User: The target is Cas2, a CRISPR-associated endonuclease from a Candidatus Aenigmatarchaeota archaeon. Its sequence is: MYLIIFQLGSDSSAMKLKINRKLNKIGARMIQKSVWTHESAQKLIEIASFIRARGGKAMVLEANVVYE

The starting nanobody, numbered sequentially along the chain, is: QVQLQESGGGLVQAGGSLRLSCAASGHSITKYTIGWFRQAPGKEREFVGAINSLGGSTSYADSVKDRFTISRDNAKNTVYLEMNNLKPEDTAVYYCAALYLYSVVSSDEKDYDYWGQGTQVTVSS

This is the structural model for those sequences.
């Protein structure tokens, strides 16, 4: 299971909508603000690349749930 | 970032064929799914078809299925729309669009990030 974690600058409302649309399109699930999970690292990396191309910060992590 | 320019439109008689090109510059099309849309006079823009960056996933509107084919040439940074057996109802301005999400296709124009200026296709009866 993989996570995307991202951070946007100020005045990012339009950018947030685009990112959310893309995350929903691939079937990602939100864990919390700016933290989403998906089974495909490749698809999350595509979105991370989109964010970085627009001046945001993003990373994709491989993660296993240890405690819920 | 990516700039798209359609070409190859024109006047063609019903039953004829035409190939449109969507040439990209500024960025490689390998980062994008490319979609084709069209807008006839007085109508809303509608989906024609799309091809992902991997070239293995294509989607077509029912009205053009089996008549239109989308292909890509990454070396030329170009996507093609091959239109066969054209009908007067295919008359429209044709647009290509780029979605910065290269492993999926979409028929929803709201998903696309960048748009070309369009090229006119006119099919005479």
């Amino acid at each position: 299971m993989y996570l995307i974690i991202f951070q946007l600058g100020s005045d990012s409302s339009a950018m947030k909508l685009k990112i959310n649309r893309k995350l929903n399109k691939i079937g990602a699930r939100m864990i919390q603000k700016s933290v989403w999970t998906h089974e495909s690292a490749q698809k999350l990396i595509e979105i991370a690349s989109f964010i970085r191309a627009r001046g945001g910060k993003a990373m994709v992590l491989e993660a296993n749930v240890v405690y819920e | 970032q990516v700039q798209l320019q359609e070409s190859g439109g024109g006047l063609v008689q019903a039953g004829g064929s035409l190939r449109l090109s969507c040439a990209a510059s500024g960025h490689s099309i390998t980062k994008y799914t490319i979609g084709w849309f069209r807008q006839a006079p007085g109508k809303e823009r509608e989906f024609v078809g799309a091809i992902n960056s991997l070239g293995g996933s294509t989607s077509y509107a029912d009205s053009v299925k089996d008549r239109f084919t989308i292909s890509r040439d990454n070396a030329k940074n170009t996507v093609y729309l091959e239109m066969n057996n054209l009908k007067p109802e295919d008359t429209a301005v044709y647009y290509c669009a780029a979605l910065y999400l290269y492993s999926v296709v979409s028929s929803d124009e709201k998903d696309y990030d960048y748009w070309g200026q369009g090229t006119q296709v006119t099919v005479s009866s």

What is the site like?

Reply: It is helical, with basic residues (Lys18, Arg21, Lys22, Lys25, Arg54) beside Glu46, Ser49 and nonpolar Ile26, Ile47 and Phe50. The nanobody meets it mainly through its CDR3 loop. All structures and outcomes here are computed, not measured in an assay.

User: Round one is Y114E, in CDR3, where Tyr114 hydrogen-bonds to the target's Arg54. In which direction does it push binding?

Reply: Upward, in the prediction. Glu114 forms a salt bridge with Arg54, probably a better match for that positive charge, and the binder's Gln1 also touches the arginine. This becomes the baseline.

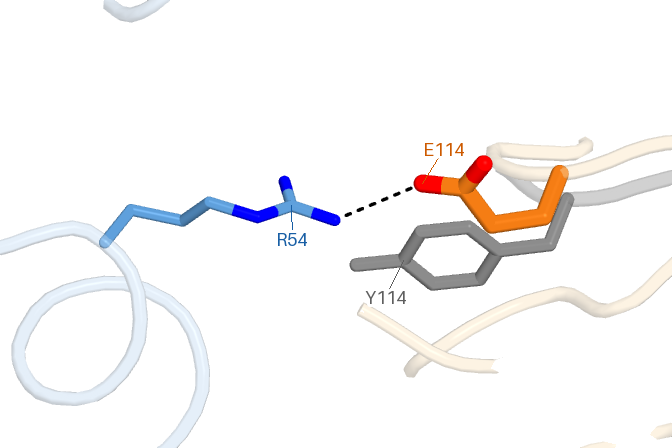
Y114E beside Arg54, with the old side chain gray, the new one orange and target residues blue. The close-ups each come from a single predicted structure, whose polar contacts are dashed; only those that persist from model to model count as bonds in the text.

User: Tyr100, also in CDR3, rests against the target's Ser49 and Phe50 and hydrogen-bonds to Ser49 and, through backbone, Lys22. Does Y100A compromise binding?

Reply: No, it's a predicted improvement, and it is kept. Ala100 retains only Phe50, and the binder's Asp113 loses Lys18, but neighboring Leu101 gains Lys22 and Ile47 while leaving Glu46. The loop may settle more comfortably.

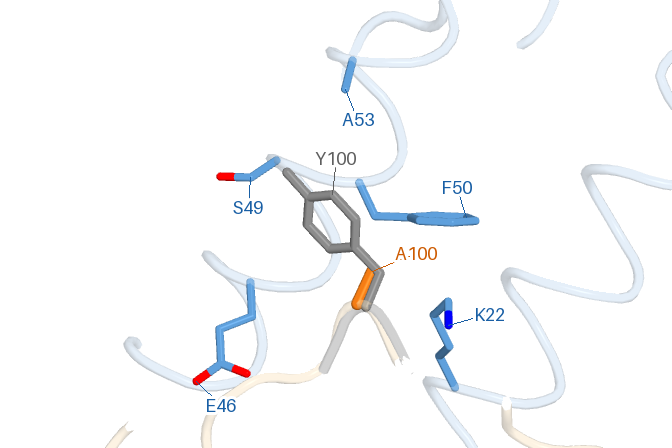
Y100A with Lys22, Ser49 and Phe50.

User: Ala100 touches Phe50, while the binder's Tyr102 hydrogen-bonds to Gln42 and holds Glu46 by packing and a backbone bond. Would I regret ordering A100F with Y102F?

Reply: Probably; predicted binding gets worse. Phe100 adds Ser49, but Phe102 lacks the hydroxyl that reached Gln42. That loss may matter, though the pair doesn't separate the effects.

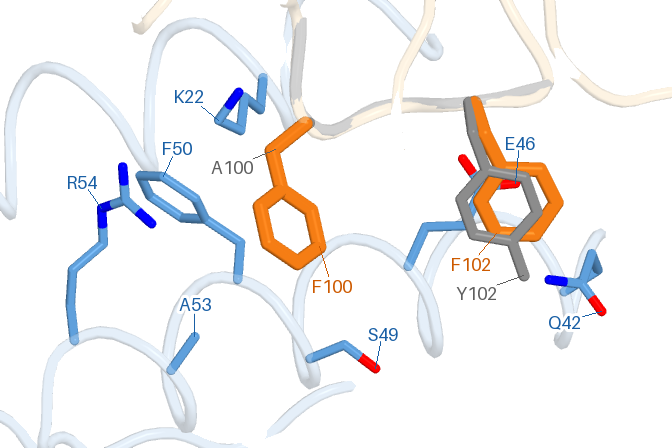
A100F and Y102F with Gln42, Glu46, Ser49 and Phe50.

User: The binder's Asp113 forms a salt bridge with Lys22. What verdict would you give D113E?

Reply: Strongly unfavorable; predicted binding falls far. Glu113 keeps the bridge and even touches Phe50, so the contacts don't explain the drop.

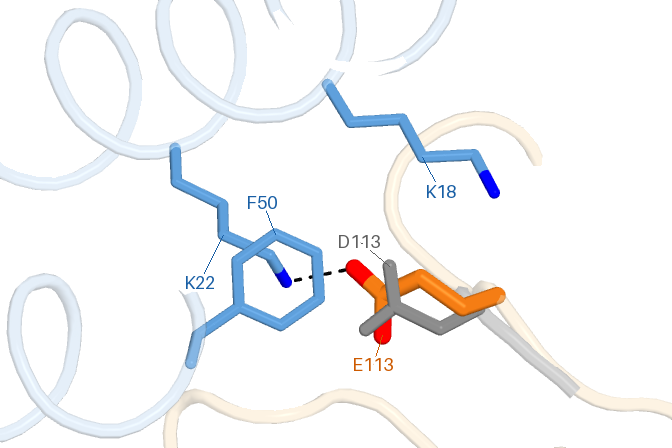
D113E with Lys18, Lys22 and Phe50.

User: Does E114G, at the binder's salt bridge to Arg54, improve complementarity?

Reply: No, modelled binding worsens. Glycine makes no steady target contact, which supports the value of an acid here.

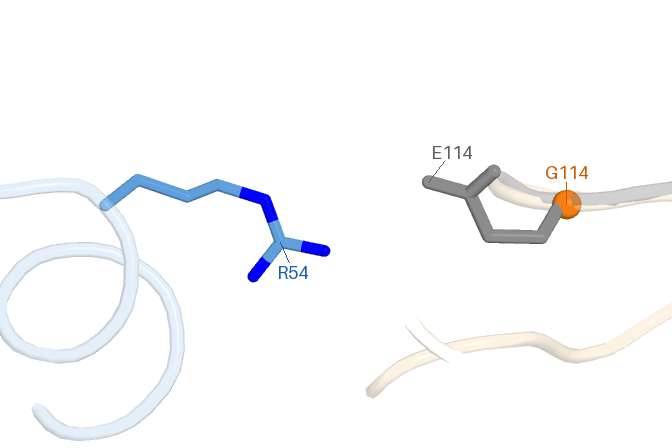
E114G beside Arg54.

User: Ala100 touches Phe50, and CDR3's Lys110 lies against the target's Arg21 with a backbone hydrogen bond. Is A100I with K110D favorable?

Reply: No, it's predicted to be far worse. No reliable pose emerges, and this round alone can't assign blame to either replacement.

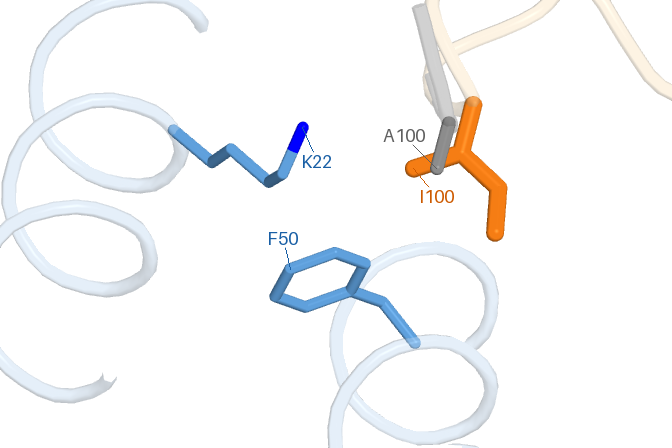
A100I with Lys22 and Phe50.

User: Which way does K110R, at that same Arg21 contact, push binding?

Reply: Nowhere much in the prediction, so the baseline stands. Arg110 still packs against Arg21, bringing like charges close, but the backbone bond is gone. The position seems tolerant.

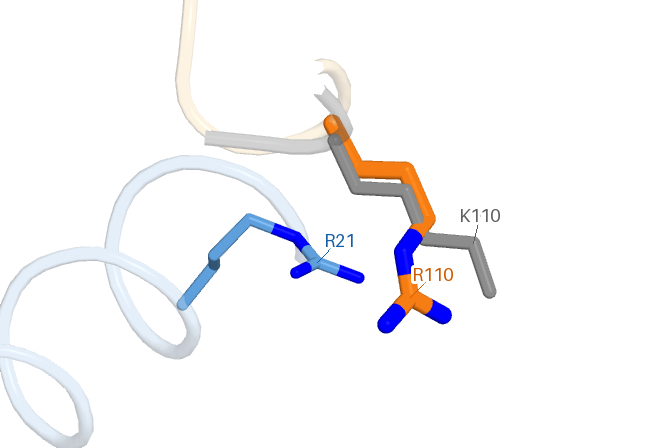
K110R beside Arg21.

User: In CDR3, Ser103 hydrogen-bonds to the target's Glu46 through both backbone and side chain, and Ser106 bonds to Lys25. Does S103R with S106Q compromise binding?

Reply: Yes, severely, by prediction, with no dependable pose. Longer side chains may not fit where the serines make short-range bonds, though either replacement could be responsible.

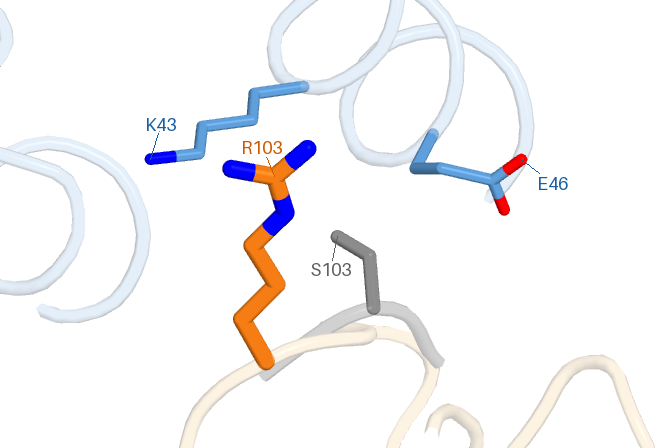
S103R with Lys43 and Glu46.

User: Ala100 still touches Phe50, and Tyr102 holds Gln42 and Glu46. Would I regret ordering A100F with Y102W?

Reply: No, predicted binding improves, and both join the baseline. Phe100 covers Ser49, Phe50 and Ala53, with a backbone bond to Lys22. Trp102 gives up Gln42, keeps Glu46 and adds Ser49, while the binder's Leu101 trades Ile26 and Ile47 for Glu46. Only position 102 differs from round three, so tryptophan outdoes phenylalanine there, perhaps through its broader ring. Phe100's own share is unresolved.

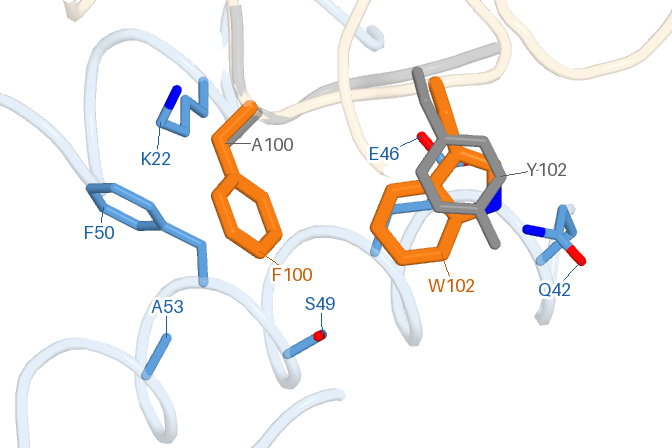
A100F and Y102W with Glu46, Ser49, Phe50 and Ala53.

User: Lys31, in CDR1, now hydrogen-bonds to the target's Ser49. What's your verdict on K31R?

Reply: Neutral; predicted binding is flat, and lysine stays. Arg31 makes the same bond, suggesting either long donor serves, although Phe100 slips off Ala53.

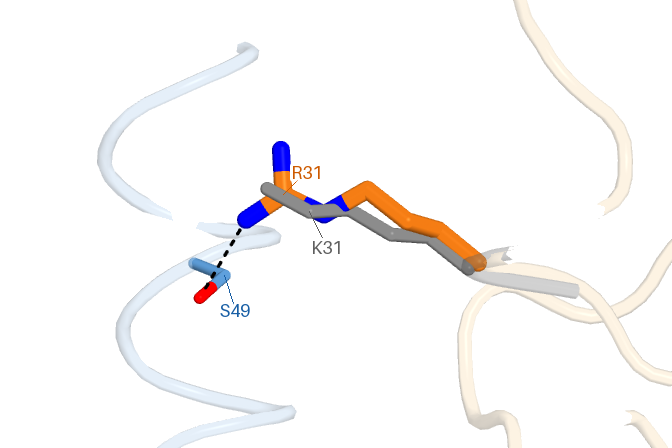
K31R beside Ser49.

User: The binder's Lys110 packs against Arg21. Does K110D alone improve complementarity?

Reply: No, computed binding is about unchanged, so it isn't adopted. Asp110 hardly reaches Arg21, apparently too short to exploit the opposite charge. That casts suspicion on A100I in round six, albeit on a different baseline.

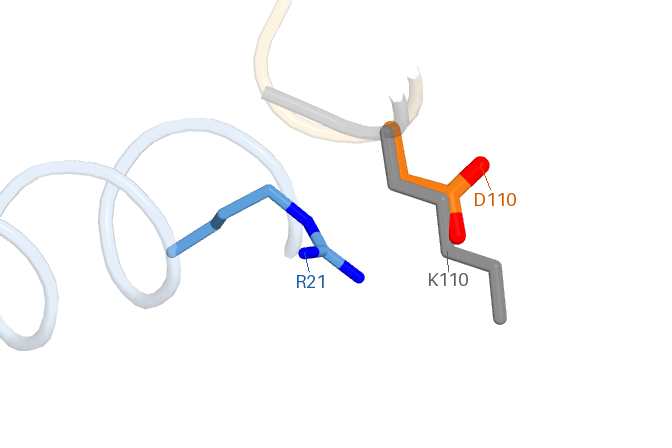
K110D beside Arg21.

User: Phe100 covers Ser49, Phe50 and Ala53, and CDR3's Asp111 forms salt bridges with the target's Arg21 and Lys25. Is F100H with D111L favorable?

Reply: No, it's strongly unfavorable in the prediction, with no credible pose. Leucine cannot pair with those charges, and histidine is more polar than phenylalanine; either could hurt.

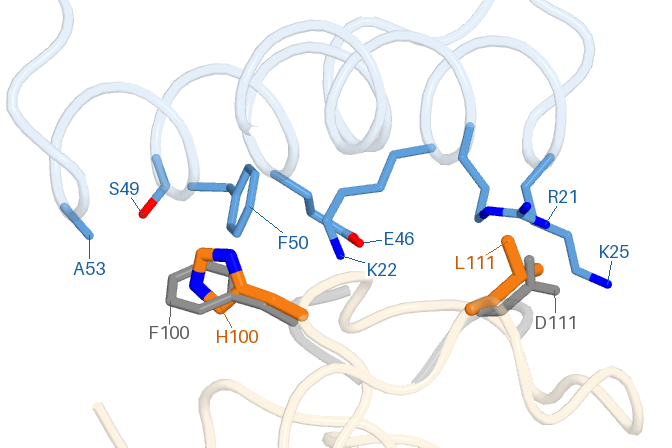
F100H and D111L laid onto the earlier pose, with Arg21, Lys25 and Phe50.

User: Ser106 bonds to Lys25, and Asp111 bridges Arg21 and Lys25. Where does S106Y with D111Y push binding?

Reply: Far downward, as modelled, and no trustworthy pose remains. Two bulky rings replace Lys25's small partners, so crowding and lost charge are both plausible causes.

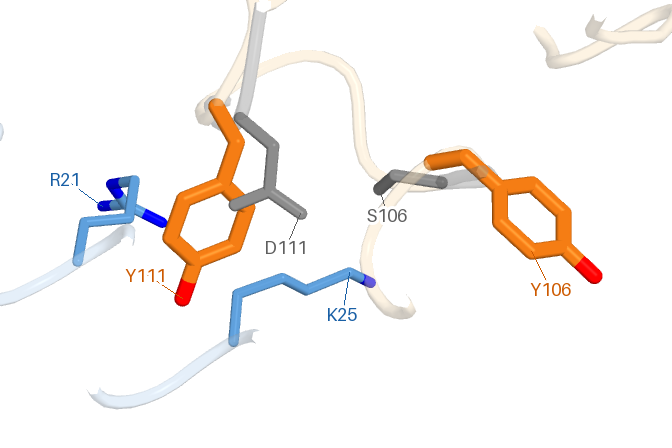
S106Y and D111Y laid onto the earlier pose, with Arg21 and Lys25.

User: Does F100I compromise binding, given Phe100's packing on Ser49, Phe50 and Ala53 and its backbone bond to Lys22?

Reply: Yes, predicted binding is far worse, without a convincing pose. Since alanine and phenylalanine are both accommodated, isoleucine's branching next to the backbone is a likelier problem than size.

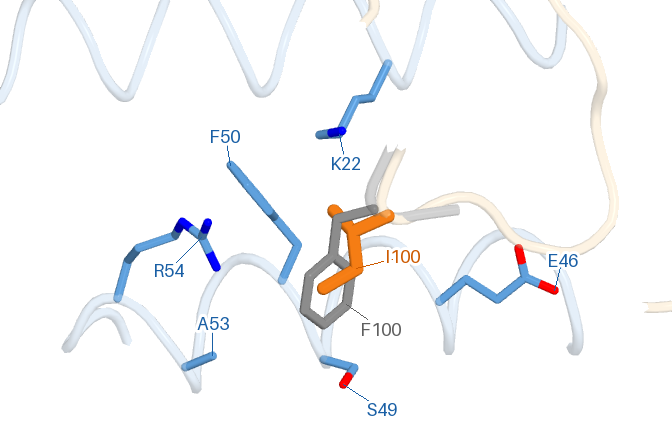
F100I with Lys22, Ser49, Phe50 and Ala53.

User: The binder's Leu101 packs against Lys22 and Glu46. Would I regret ordering L101D?

Reply: Very likely; predicted binding drops steeply, and no pose is well supported. Aspartate removes nonpolar surface and would put a negative charge near Glu46, both plausible penalties.

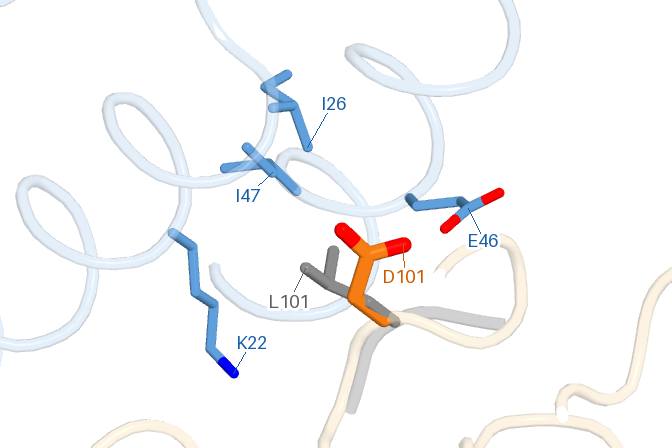
L101D laid onto the earlier pose, with Lys22, Ile26, Glu46 and Ile47.

User: Leu99, in CDR3, only grazes the target's Lys22. What verdict does L99R get?

Reply: Strongly unfavorable by prediction, with no reliable pose. So light a contact doesn't explain it, but arginine might repel the nearby lysines or disturb the loop's shape.

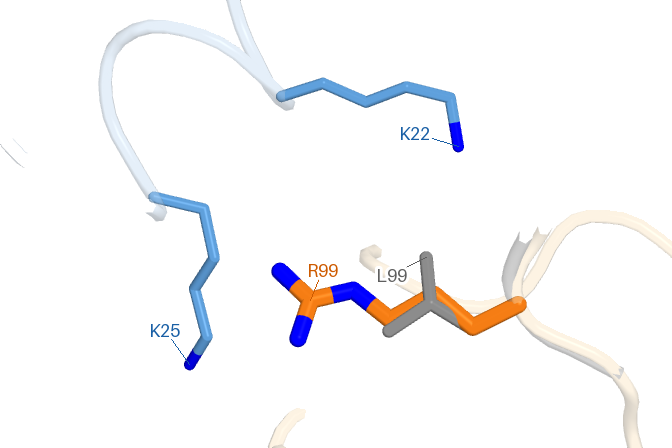
L99R laid onto the earlier pose, with Lys22 and Lys25.

User: Does F100M improve complementarity where Phe100 meets Lys22, Ser49, Phe50 and Ala53?

Reply: No, modelled binding is about the same, and phenylalanine stays. Met100 covers Ser49, Phe50 and Ala53 without the Lys22 bond. The binder's Leu101 shifts from Lys22 to Ile26 and Ile47, and Lys31 releases Ser49. A flexible nonpolar chain seems as good as the ring.

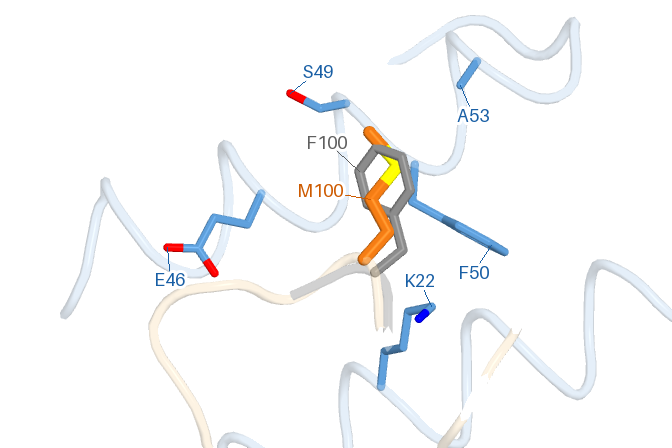
F100M with Lys22, Ser49, Phe50 and Ala53.

User: Is L101S favorable, at the leucine lying against Lys22 and Glu46?

Reply: No, it's predicted to be far worse, lacking a dependable pose. Serine is uncharged, so losing leucine's nonpolar bulk probably accounts for this and much of the aspartate result.

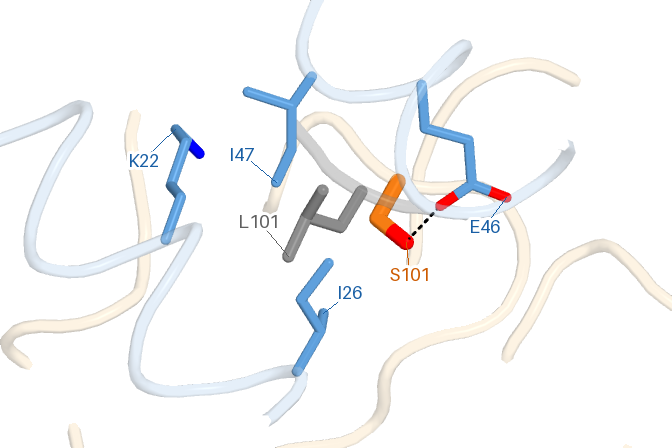
L101S laid onto the earlier pose, with Lys22, Ile26, Glu46 and Ile47.

User: Which design comes out best?

Reply: The round nine design, carrying Y100F, Y102W and Y114E relative to the start. It is predicted to bind far better, with moderate confidence in its interface. Its sequence is: QVQLQESGGGLVQAGGSLRLSCAASGHSITKYTIGWFRQAPGKEREFVGAINSLGGSTSYADSVKDRFTISRDNAKNTVYLEMNNLKPEDTAVYYCAALFLWSVVSSDEKDYDEWGQGTQVTVSS

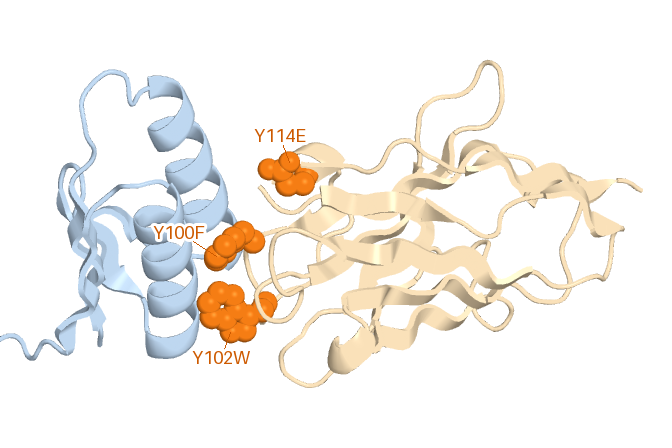
The final complex, target pale blue and binder pale orange, with side chains that differ from the start as orange spheres.

User: What does this target want from a binder?

Reply: The predictions favor a CDR3 combining nonpolar packing with well-placed acids. Binder position 100 takes phenylalanine or methionine against Phe50, 101 wants leucine, and 102 does well with tryptophan over Glu46 and Ser49. Glutamate at 114 suits Arg54, and aspartate at 113 suits Lys22. Ser103, Ser106 and Asp111 look worth keeping for Glu46, Lys25 and Arg21, though they were changed only in pairs. Positions 31 and 110 tolerate the replacements tried singly.

The predictions disfavor isoleucine at 100, small polar residues at 101, arginine at 99, a longer acid at 113 and glycine at 114.